# Designing an antibody Fv against an MqsA family antitoxin

The target is a type II toxin-antitoxin system MqsA family antitoxin from the Bacteroidota/Chlorobiota group: MMKKFEYCFLCSGVLVGQQVTKIQTWKGELVGIIENVPAWVCNQCGERYYDAPTLEKIDVLLSKREQPKKNLIVPAYEF

The starting Fv, numbered sequentially along each chain: VH: EVQLVQSGAEVKKPGESLKISCKGSGYTFTLYYIGWVRQMPGEGLEWLGIINTDSGNTKYSPSFQGQVTISVDKSINTAYLHWSSLKASDTAMYFCARGHFIFADHGIPPVFLDPWGQGTLVTVSS VL: EIQMTQSPSTLSASVGDRVTITCRASQSIYDRLAWYQQKPGKAPKLLIYKASTLESGVPSRFSASGSGTEFTLTISGLQPDDFATYYCQQSYDNTIAFGQGTKVEIK

Structure prediction before any mutation:
């Protein structure tokens, strides 16, 4: 049960604890994916809330101080 | 170093449009919110609104709903405050600030603002 | 709509004094209160969040307490750097609102 974040600041919807995938872009391009990030997600508007330890770990991972667990091959298409 | 750098001072006439900017650096921009705060000459602080820099979802202060638009271009780590038609009463210092949601035992996550940008002075006069 | 009222609006004090600033909410906001310091021509600086937690790097002569509707910021042993305007800020019920400010001046 979620104890630290019950309701969304933006829309007052219920926050549900779950693991999410964080997709990181820079200048519009995919630069990384972080899987299994613990978050609280609003069931009404989808806003995500992270606690401080999670934010710190995301920053470390995105600074490229750790080796990726795997690399993904993602097709890119031109319209 | 975590910084928010705002665009320079503006001198405008009533009826003109204006978009001022707030660029974040030294941190992962899309993990935090950006809030905008107004300070009229010699007066206190007034919250205008807050935006999720990843989703673009916004919450405006009821007092300012419909008067300004807050937006973000996350590809360049920049948030914006936009007026379609300025009024003389819009003359003020405008701050952006990074919004943090923090643990609470219940209810809605409290938010506080840290750090703040240096401010953008907007002067609107005929 | 939650009204935040600070008192006093202005106070005069000397270096070394103990000063107390009060912030009152029109309804309970629990611990959803922050304190900011602002010097003329400068951006506000966060001092206290969650009613009583001191932000990193803020001198220990600053302290704060309160919950519900009444909150205080205390400066023990006022220093020259502390002459500024102080604002409380609430974030309850999907809103953010500031008190009107308290200016601390040299006596």
């Amino acid at each position: 049960m979620m104890k630290k974040f019950e309701y969304c600041f933006l829309c007052s919807g219920v926050l549900v604890g779950q693991q999410v995938t964080k997709i990181q872009t820079w200048k519009g391009e995919l630069v990384g994916i972080i899987e299994n990030v613990p978050a609280w997600v609003c069931n009404q508007c989808g806003e995500r809330y992270y606690d401080a330890p999670t934010l710190e770990k995301i920053d470390v991972l995105l600074s490229k101080r750790e080796q990726p667990k795997k690399n993904l091959i993602v097709p890119a298409y031109e319209f | 170093e975590v910084q928010l750098v705002q665009s320079g001072a503006e001198v405008k006439k009533p009826g003109e449009s204006l978009k001022i900017s707030c660029k974040g650096s030294g941190y992962t921009f899309t993990l935090y919110y950006i809030g905008w705060v107004r300070q009229m000459p010699g007066e206190g602080l007034e919250w205008l609104g807050i935006i999720n820099t990843d989703s673009g979802n916004t919450k405006y202060s009821p007092s300012f709903q419909g008067q300004v638009t807050i937006s973000v271009d996350k590809s360049i780590n920049t948030a914006y405050l936009h007026w379609s038609s300025l009024k003389a009463s819009d003359t003020a210092m405008y701050f952006c600030a990074r919004g943090h949601f923090i643990f609470a035992d219940h209810g809605i996550p409290p938010v506080f603002l840290d750090p703040w940008g240096q401010g953008t002075l907007v002067t609107v006069s005929s | 709509e939650i009204q935040m009222t600070q008192s006093p609006s202005t106070l005069s004090a000397s270096v070394g004094d103990r000063v107390t600033i009060t912030c009152r909410a029109s309804q309970s906001i629990y611990d959803r209160l922050a304190w900011y310091q602002q010097k003329p021509g400068k951006a506000p600086k966060l001092l206290i969040y969650k009613a009583s937690t001191l932000e990193s790097g803020v001198p220990s002569r600053f302290s704060a307490s309160g919950s519900g509707t009444e909150f205080t910021l205390t400066i023990s042993g006022l220093q020259p750097d502390d002459f500024a305007t102080y604002y409380c800020q609430q974030s309850y019920d999907n809103t953010i609102a500031f008190g009107q400010g308290t200016k601390v001046e040299i006596k």

Every structure and outcome here is a model's prediction, untested by experiment.

## The heavy-chain loops

What is the binding verdict on heavy-chain G107M with I108T? Unfavorable: weaker predicted binding. In CDR-H3, Gly107 hydrogen-bonds backbone to backbone with target Glu6 and Tyr7, while Ile108 packs against target Tyr7 and Phe9. Methionine loses those bonds, and the less hydrophobic threonine keeps only Phe9. Either loss could be responsible.

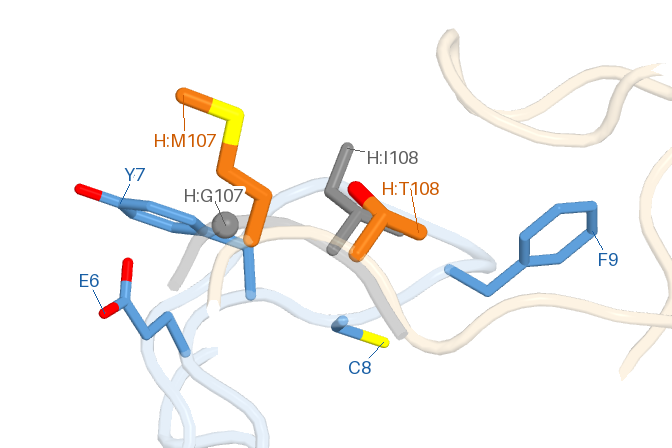
Heavy-chain G107M and I108T beside target Glu6, Tyr7 and Phe9, with old side chains gray, new ones orange and target residues blue. The close-ups each come from a single predicted structure, whose polar contacts are dashed; only those that persist from model to model count as bonds in the text.

Could heavy-chain D54E give a tighter hold? No, the predicted hold stays similar. In CDR-H2, Asp54 only brushes target Lys22, whereas the longer glutamate forms a salt bridge. CDR-H3 contacts also shift, with some to target Phe5 lost, which may offset the gain. The parent sequence stays.

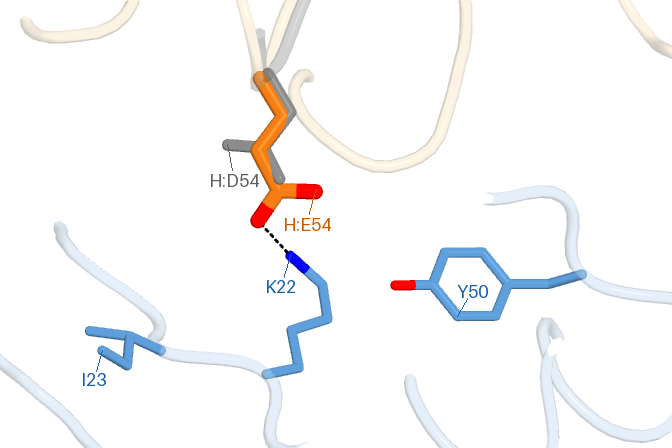
Heavy-chain D54E near target Lys22 and Tyr50.

Is heavy-chain Y33D with N52L worth pursuing? No, it is predicted to bind far worse. Tyr33 in CDR-H1 and Asn52 in CDR-H2 both hydrogen-bond to target Glu47. The variant cannot be placed reliably, so we can only infer why: aspartate may repel Glu47, and leucine's side chain cannot donate a hydrogen bond.

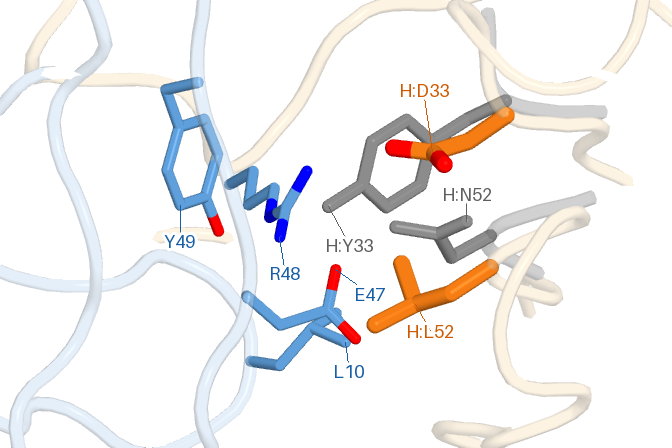
Heavy-chain Y33D and N52L laid onto the earlier pose, near target Leu10, Glu47 and Tyr49.

## Around the target's Glu6 to Ser12 loop

Would you call light-chain N94G beneficial, detrimental or neutral? Beneficial, by prediction, and it becomes the parent sequence. Asn94 in CDR-L3 hydrogen-bonds to target Ser12 and the backbone of Cys8 and Phe9; glycine merely grazes Phe9. However, heavy-chain Lys59 now bonds to that Phe9 backbone, and heavy-chain Thr28 and Leu31 gain packing on target Leu62 and Tyr50, respectively. Removing the side chain may let the heavy chain settle better.

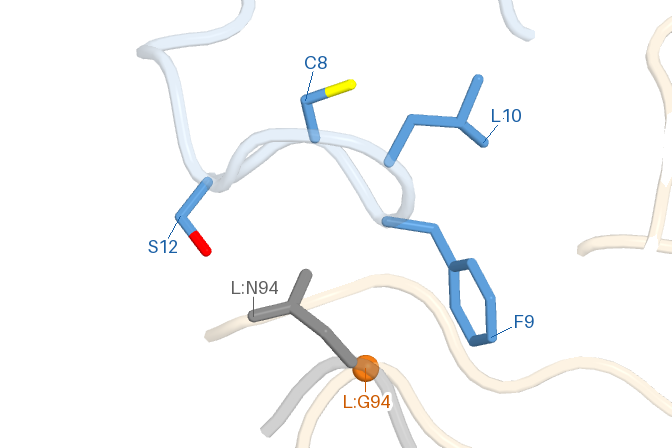
Light-chain N94G beside target Cys8, Phe9 and Ser12.

Is heavy-chain G107E a favorable change? No, it is predicted to be strongly unfavorable. Glycine's backbone bonds to target Glu6 and Tyr7 disappear, and CDR-H2 loses contacts with target Phe9 and Glu47. A negative charge beside Glu6 plausibly pushes the loop away.

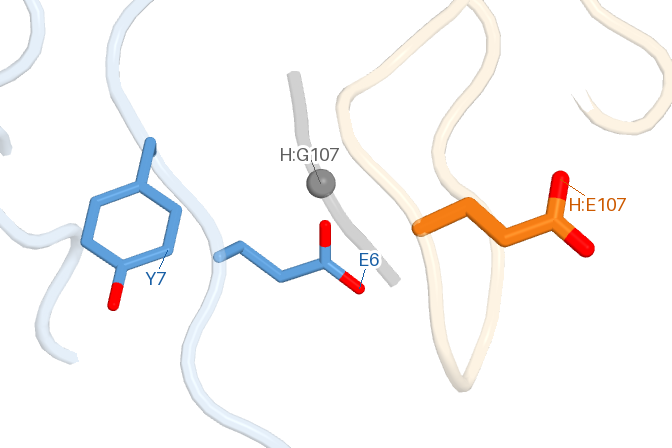
Heavy-chain G107E beside target Glu6 and Tyr7.

Do heavy-chain Y33S, N52R and P109S improve on the parent sequence? No, they are a large predicted step backward. Tyr33 and Asn52 had bonded to target Glu47, and Pro109 in CDR-H3 had packed against target Phe5, Leu15 and Tyr49. No trustworthy arrangement emerges for the variant. Arginine might complement Glu47, but it is bulky, and the serines offer little hydrophobic surface.

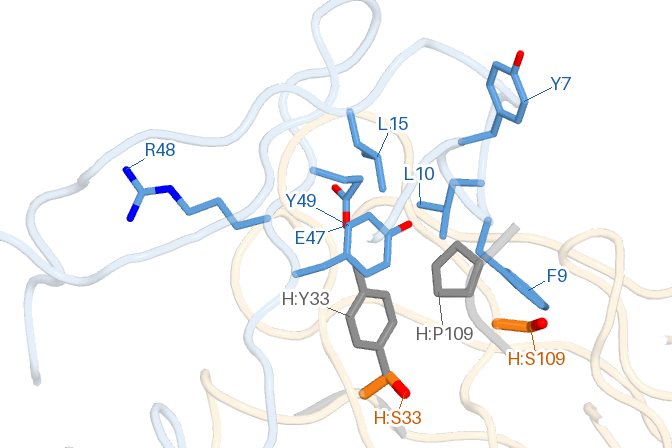
Heavy-chain Y33S and P109S laid onto the earlier pose, near target Leu10, Leu15, Glu47 and Tyr49.

How does heavy-chain F101T with G107L fare? Very unfavorably, with much weaker computed binding. Phe101 in CDR-H3 lies against target Phe9 and Tyr49; threonine reaches only Tyr49. Leu107 retains backbone bonds to target Glu6 and Tyr7, but CDR-H1 loses several contacts. Losing the aromatic ring may matter, though this round cannot separate the mutations.

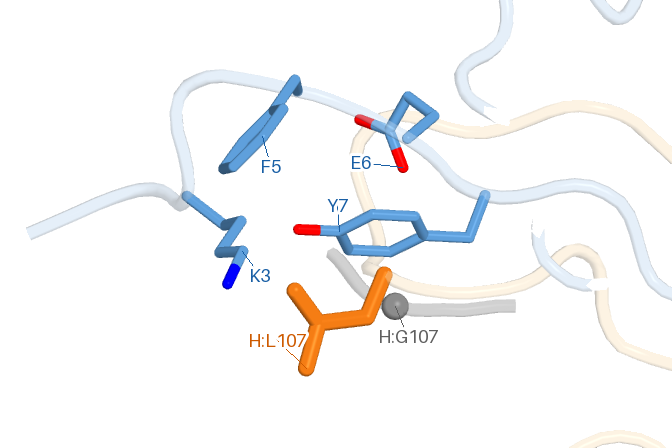
Heavy-chain G107L near target Phe5, Glu6 and Tyr7.

## CDR-H1 and the CDR3 loops

Could heavy-chain Y32S with light-chain T95R tighten the hold? No, the modelled hold is about the same, and neither is kept. Heavy-chain Tyr32 rests on Leu55 in the target's helix, while serine finds no lasting contact. Light-chain residue 95 only skims target Phe9 either way. Neighboring CDR-H1 contacts go too, so the contacts do not explain the tolerance.

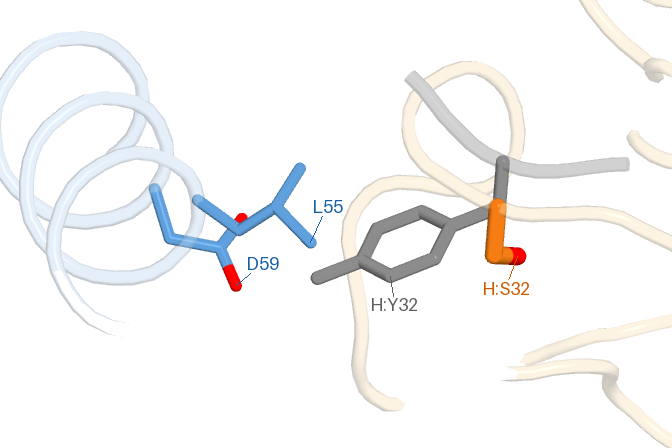
Heavy-chain Y32S near target Leu55 and Asp59.

Is heavy-chain Y33F with F103V worth taking further? Yes, it is predicted to bind better and becomes the parent sequence. Without its hydroxyl, residue 33 gives up the bond to target Glu47, but keeps target Leu10 and adds packing on Tyr49. Val103 in CDR-H3 keeps target Lys3 and Phe5 while releasing Trp40. A nonpolar ring may suit the Leu10 and Tyr49 patch, although either mutation could supply the gain.

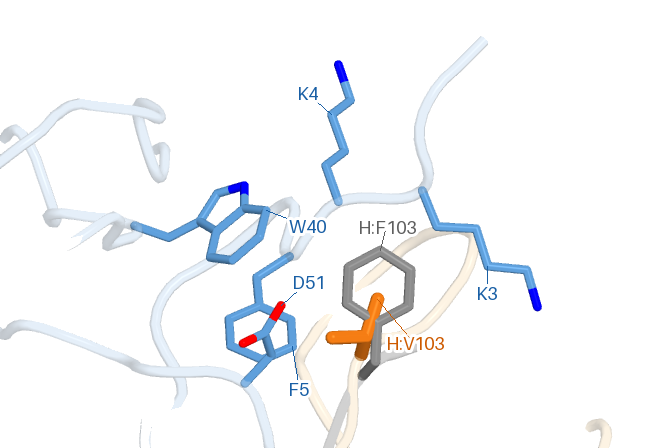
Heavy-chain F103V near target Lys3, Phe5 and Trp40.

Which word fits heavy-chain F33Y with light-chain G94N: beneficial, detrimental or neutral? Detrimental, by a large predicted margin. These starting residues recover their hydrogen bonds to target Glu47, Cys8, Phe9 and Ser12. Yet the ring's packing on target Leu10 and Tyr49 goes, as does heavy-chain Lys59's bond to the Phe9 backbone. Hydrogen bonds can apparently cost more in fit than they return.

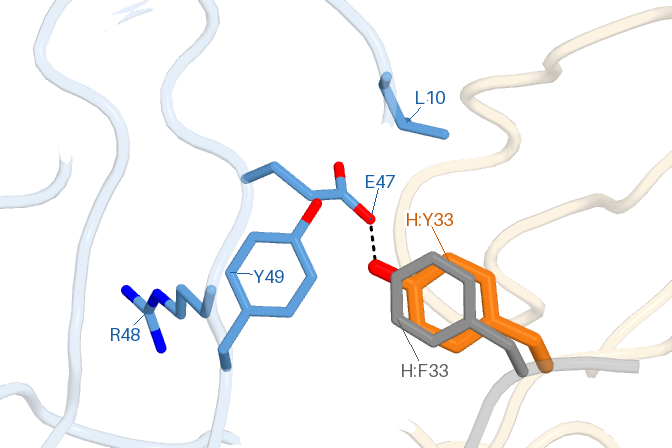
Heavy-chain F33Y near target Leu10, Glu47 and Tyr49.

Can you say whether heavy-chain G107V is favorable? It is predicted to be unfavorable. Valine keeps the backbone bond to target Tyr7 and packs against it, but loses glycine's bonds to Glu6. Heavy-chain Val103 and Pro109 also leave target Phe5, suggesting that the branched side chain displaces the loop.

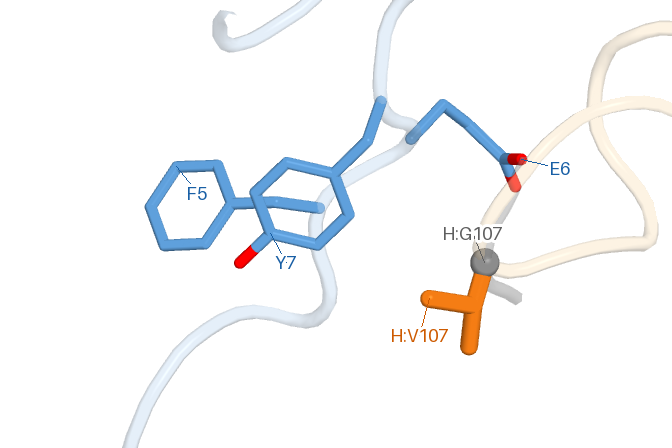
Heavy-chain G107V beside target Phe5, Glu6 and Tyr7.

## Across the heavy-chain surface

Do heavy-chain L31T, N52S and V103P improve on the parent sequence? Yes, a predicted improvement, and all three are carried forward. Thr31 preserves leucine's contacts with target Lys22, Tyr50, Leu55 and Ile58. Ser52 still hydrogen-bonds to target Glu47, and Pro103 adds target Lys4 to Lys3 and Phe5. Heavy-chain Thr28 also gains contacts with the target's helix. Smaller side chains and a stiffer CDR-H3 may improve the fit, but the credit cannot be divided.

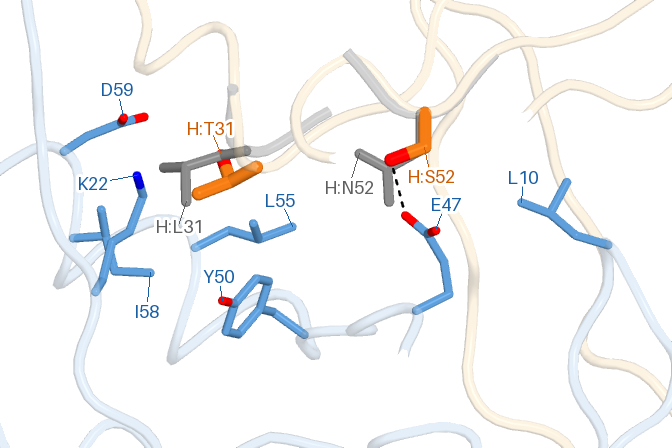
Heavy-chain L31T and N52S near target Lys22, Glu47, Tyr50, Leu55 and Ile58.

What is the verdict on heavy-chain T31G, G107K and I108L? Indifferent: no real predicted change, so the parent sequence stays. Gly31 loses most of threonine's packing, and Leu108 keeps target Tyr7 but not Phe9. Lys107 trades the backbone bond to Tyr7 for packing and still bonds to target Glu6. Its positive charge may suit that acidic neighbor and offset the losses.

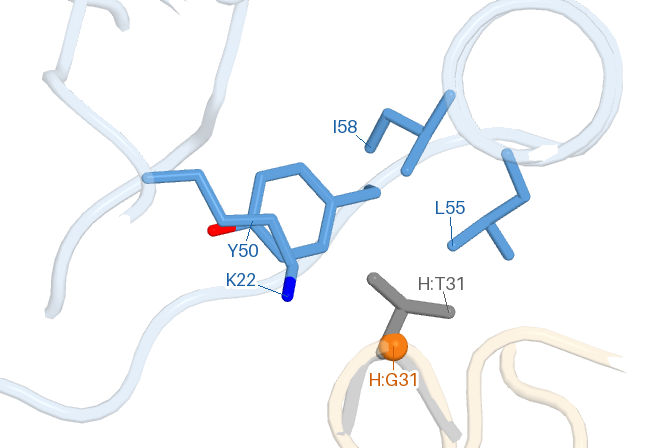
Heavy-chain T31G near target Lys22, Tyr50, Leu55 and Ile58.

Could heavy-chain P103F, A104T and I108N give a firmer grip? No, the predicted grip is looser. Unlike proline, Phe103 lies away from target Lys3 to Phe5, against Trp40, Tyr49 and their neighbors. Residue 104 swaps its backbone bond from target Lys4 to Glu6. Asn108 replaces packing on target Tyr7 and Phe9 with a bond to the Cys8 backbone. The new contacts apparently fail to repay the old.

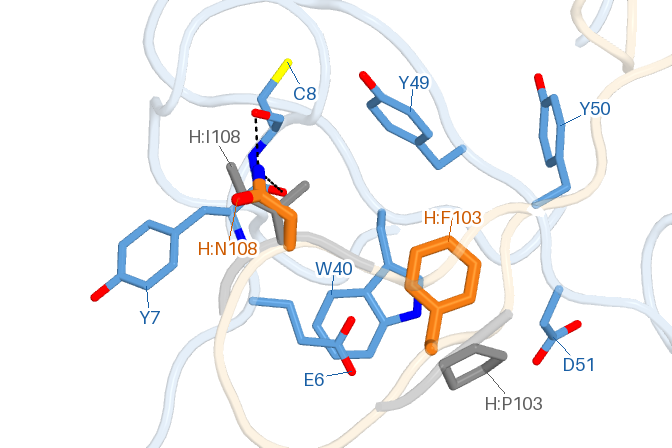
Heavy-chain P103F and I108N near target Tyr7, Cys8, Trp40 and Tyr49.

Is heavy-chain T31S with D105N and G107S worth pursuing? Not for binding, which is predicted to be roughly unchanged. Ser31 loosens threonine's packing, and Ser107 loses glycine's bonds to target Glu6 and Tyr7. Where Asp105 touched target Met1, asparagine bonds to the backbone of Met2 and Lys4, and heavy-chain His106 picks up target Glu6. These gains may balance the losses, and the parent sequence stands.

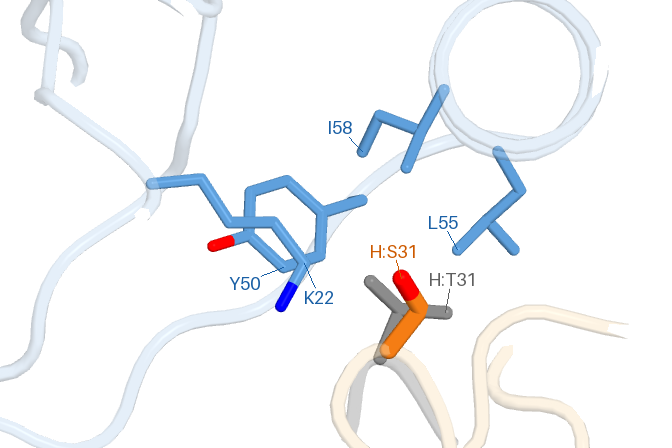
Heavy-chain T31S near target Lys22, Tyr50, Leu55 and Ile58.

## What the target wants

The best design carries heavy-chain L31T, Y33F, N52S and F103P with light-chain N94G. It is predicted to bind far better than the start, with a confidently modelled interface: VH: EVQLVQSGAEVKKPGESLKISCKGSGYTFTTYFIGWVRQMPGEGLEWLGIISTDSGNTKYSPSFQGQVTISVDKSINTAYLHWSSLKASDTAMYFCARGHFIPADHGIPPVFLDPWGQGTLVTVSS VL: EIQMTQSPSTLSASVGDRVTITCRASQSIYDRLAWYQQKPGKAPKLLIYKASTLESGVPSRFSASGSGTEFTLTISGLQPDDFATYYCQQSYDGTIAFGQGTKVEIK

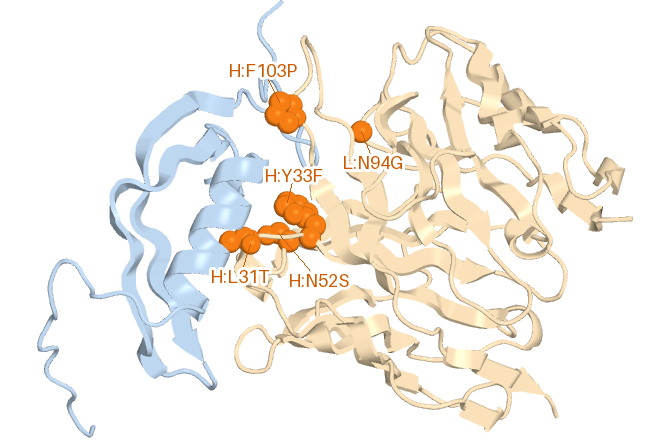
The final complex, with the target pale blue, the binder pale orange and side chains that differ from the start as orange spheres.

The predictions favor hydrophobic cover for the target's Phe5, Tyr7, Phe9, Leu10 and Tyr49, supplied by heavy-chain Phe33, Phe101, Ile108 and Pro109. CDR-H3 also follows the target's backbone, bonding through Ala104 and Gly107, with a compact residue favored at 103. Glycine is the safest choice at 107, although lysine and serine are tolerated alongside other mutations.

Target Glu47 suits small, neutral hydrogen-bond donors, here heavy-chain Ser52, Ser55 and Asn57. Heavy-chain Thr28 and Thr31 cover the target's helix, and glycine at light-chain 94 appears to let heavy-chain Lys59 reach the target's Phe9 backbone.

The predictions argue against glutamate or valine at heavy-chain 107, against combinations that remove the aromatic ring at heavy-chain 33 or 101, and against adding hydrogen bonds at the expense of packing.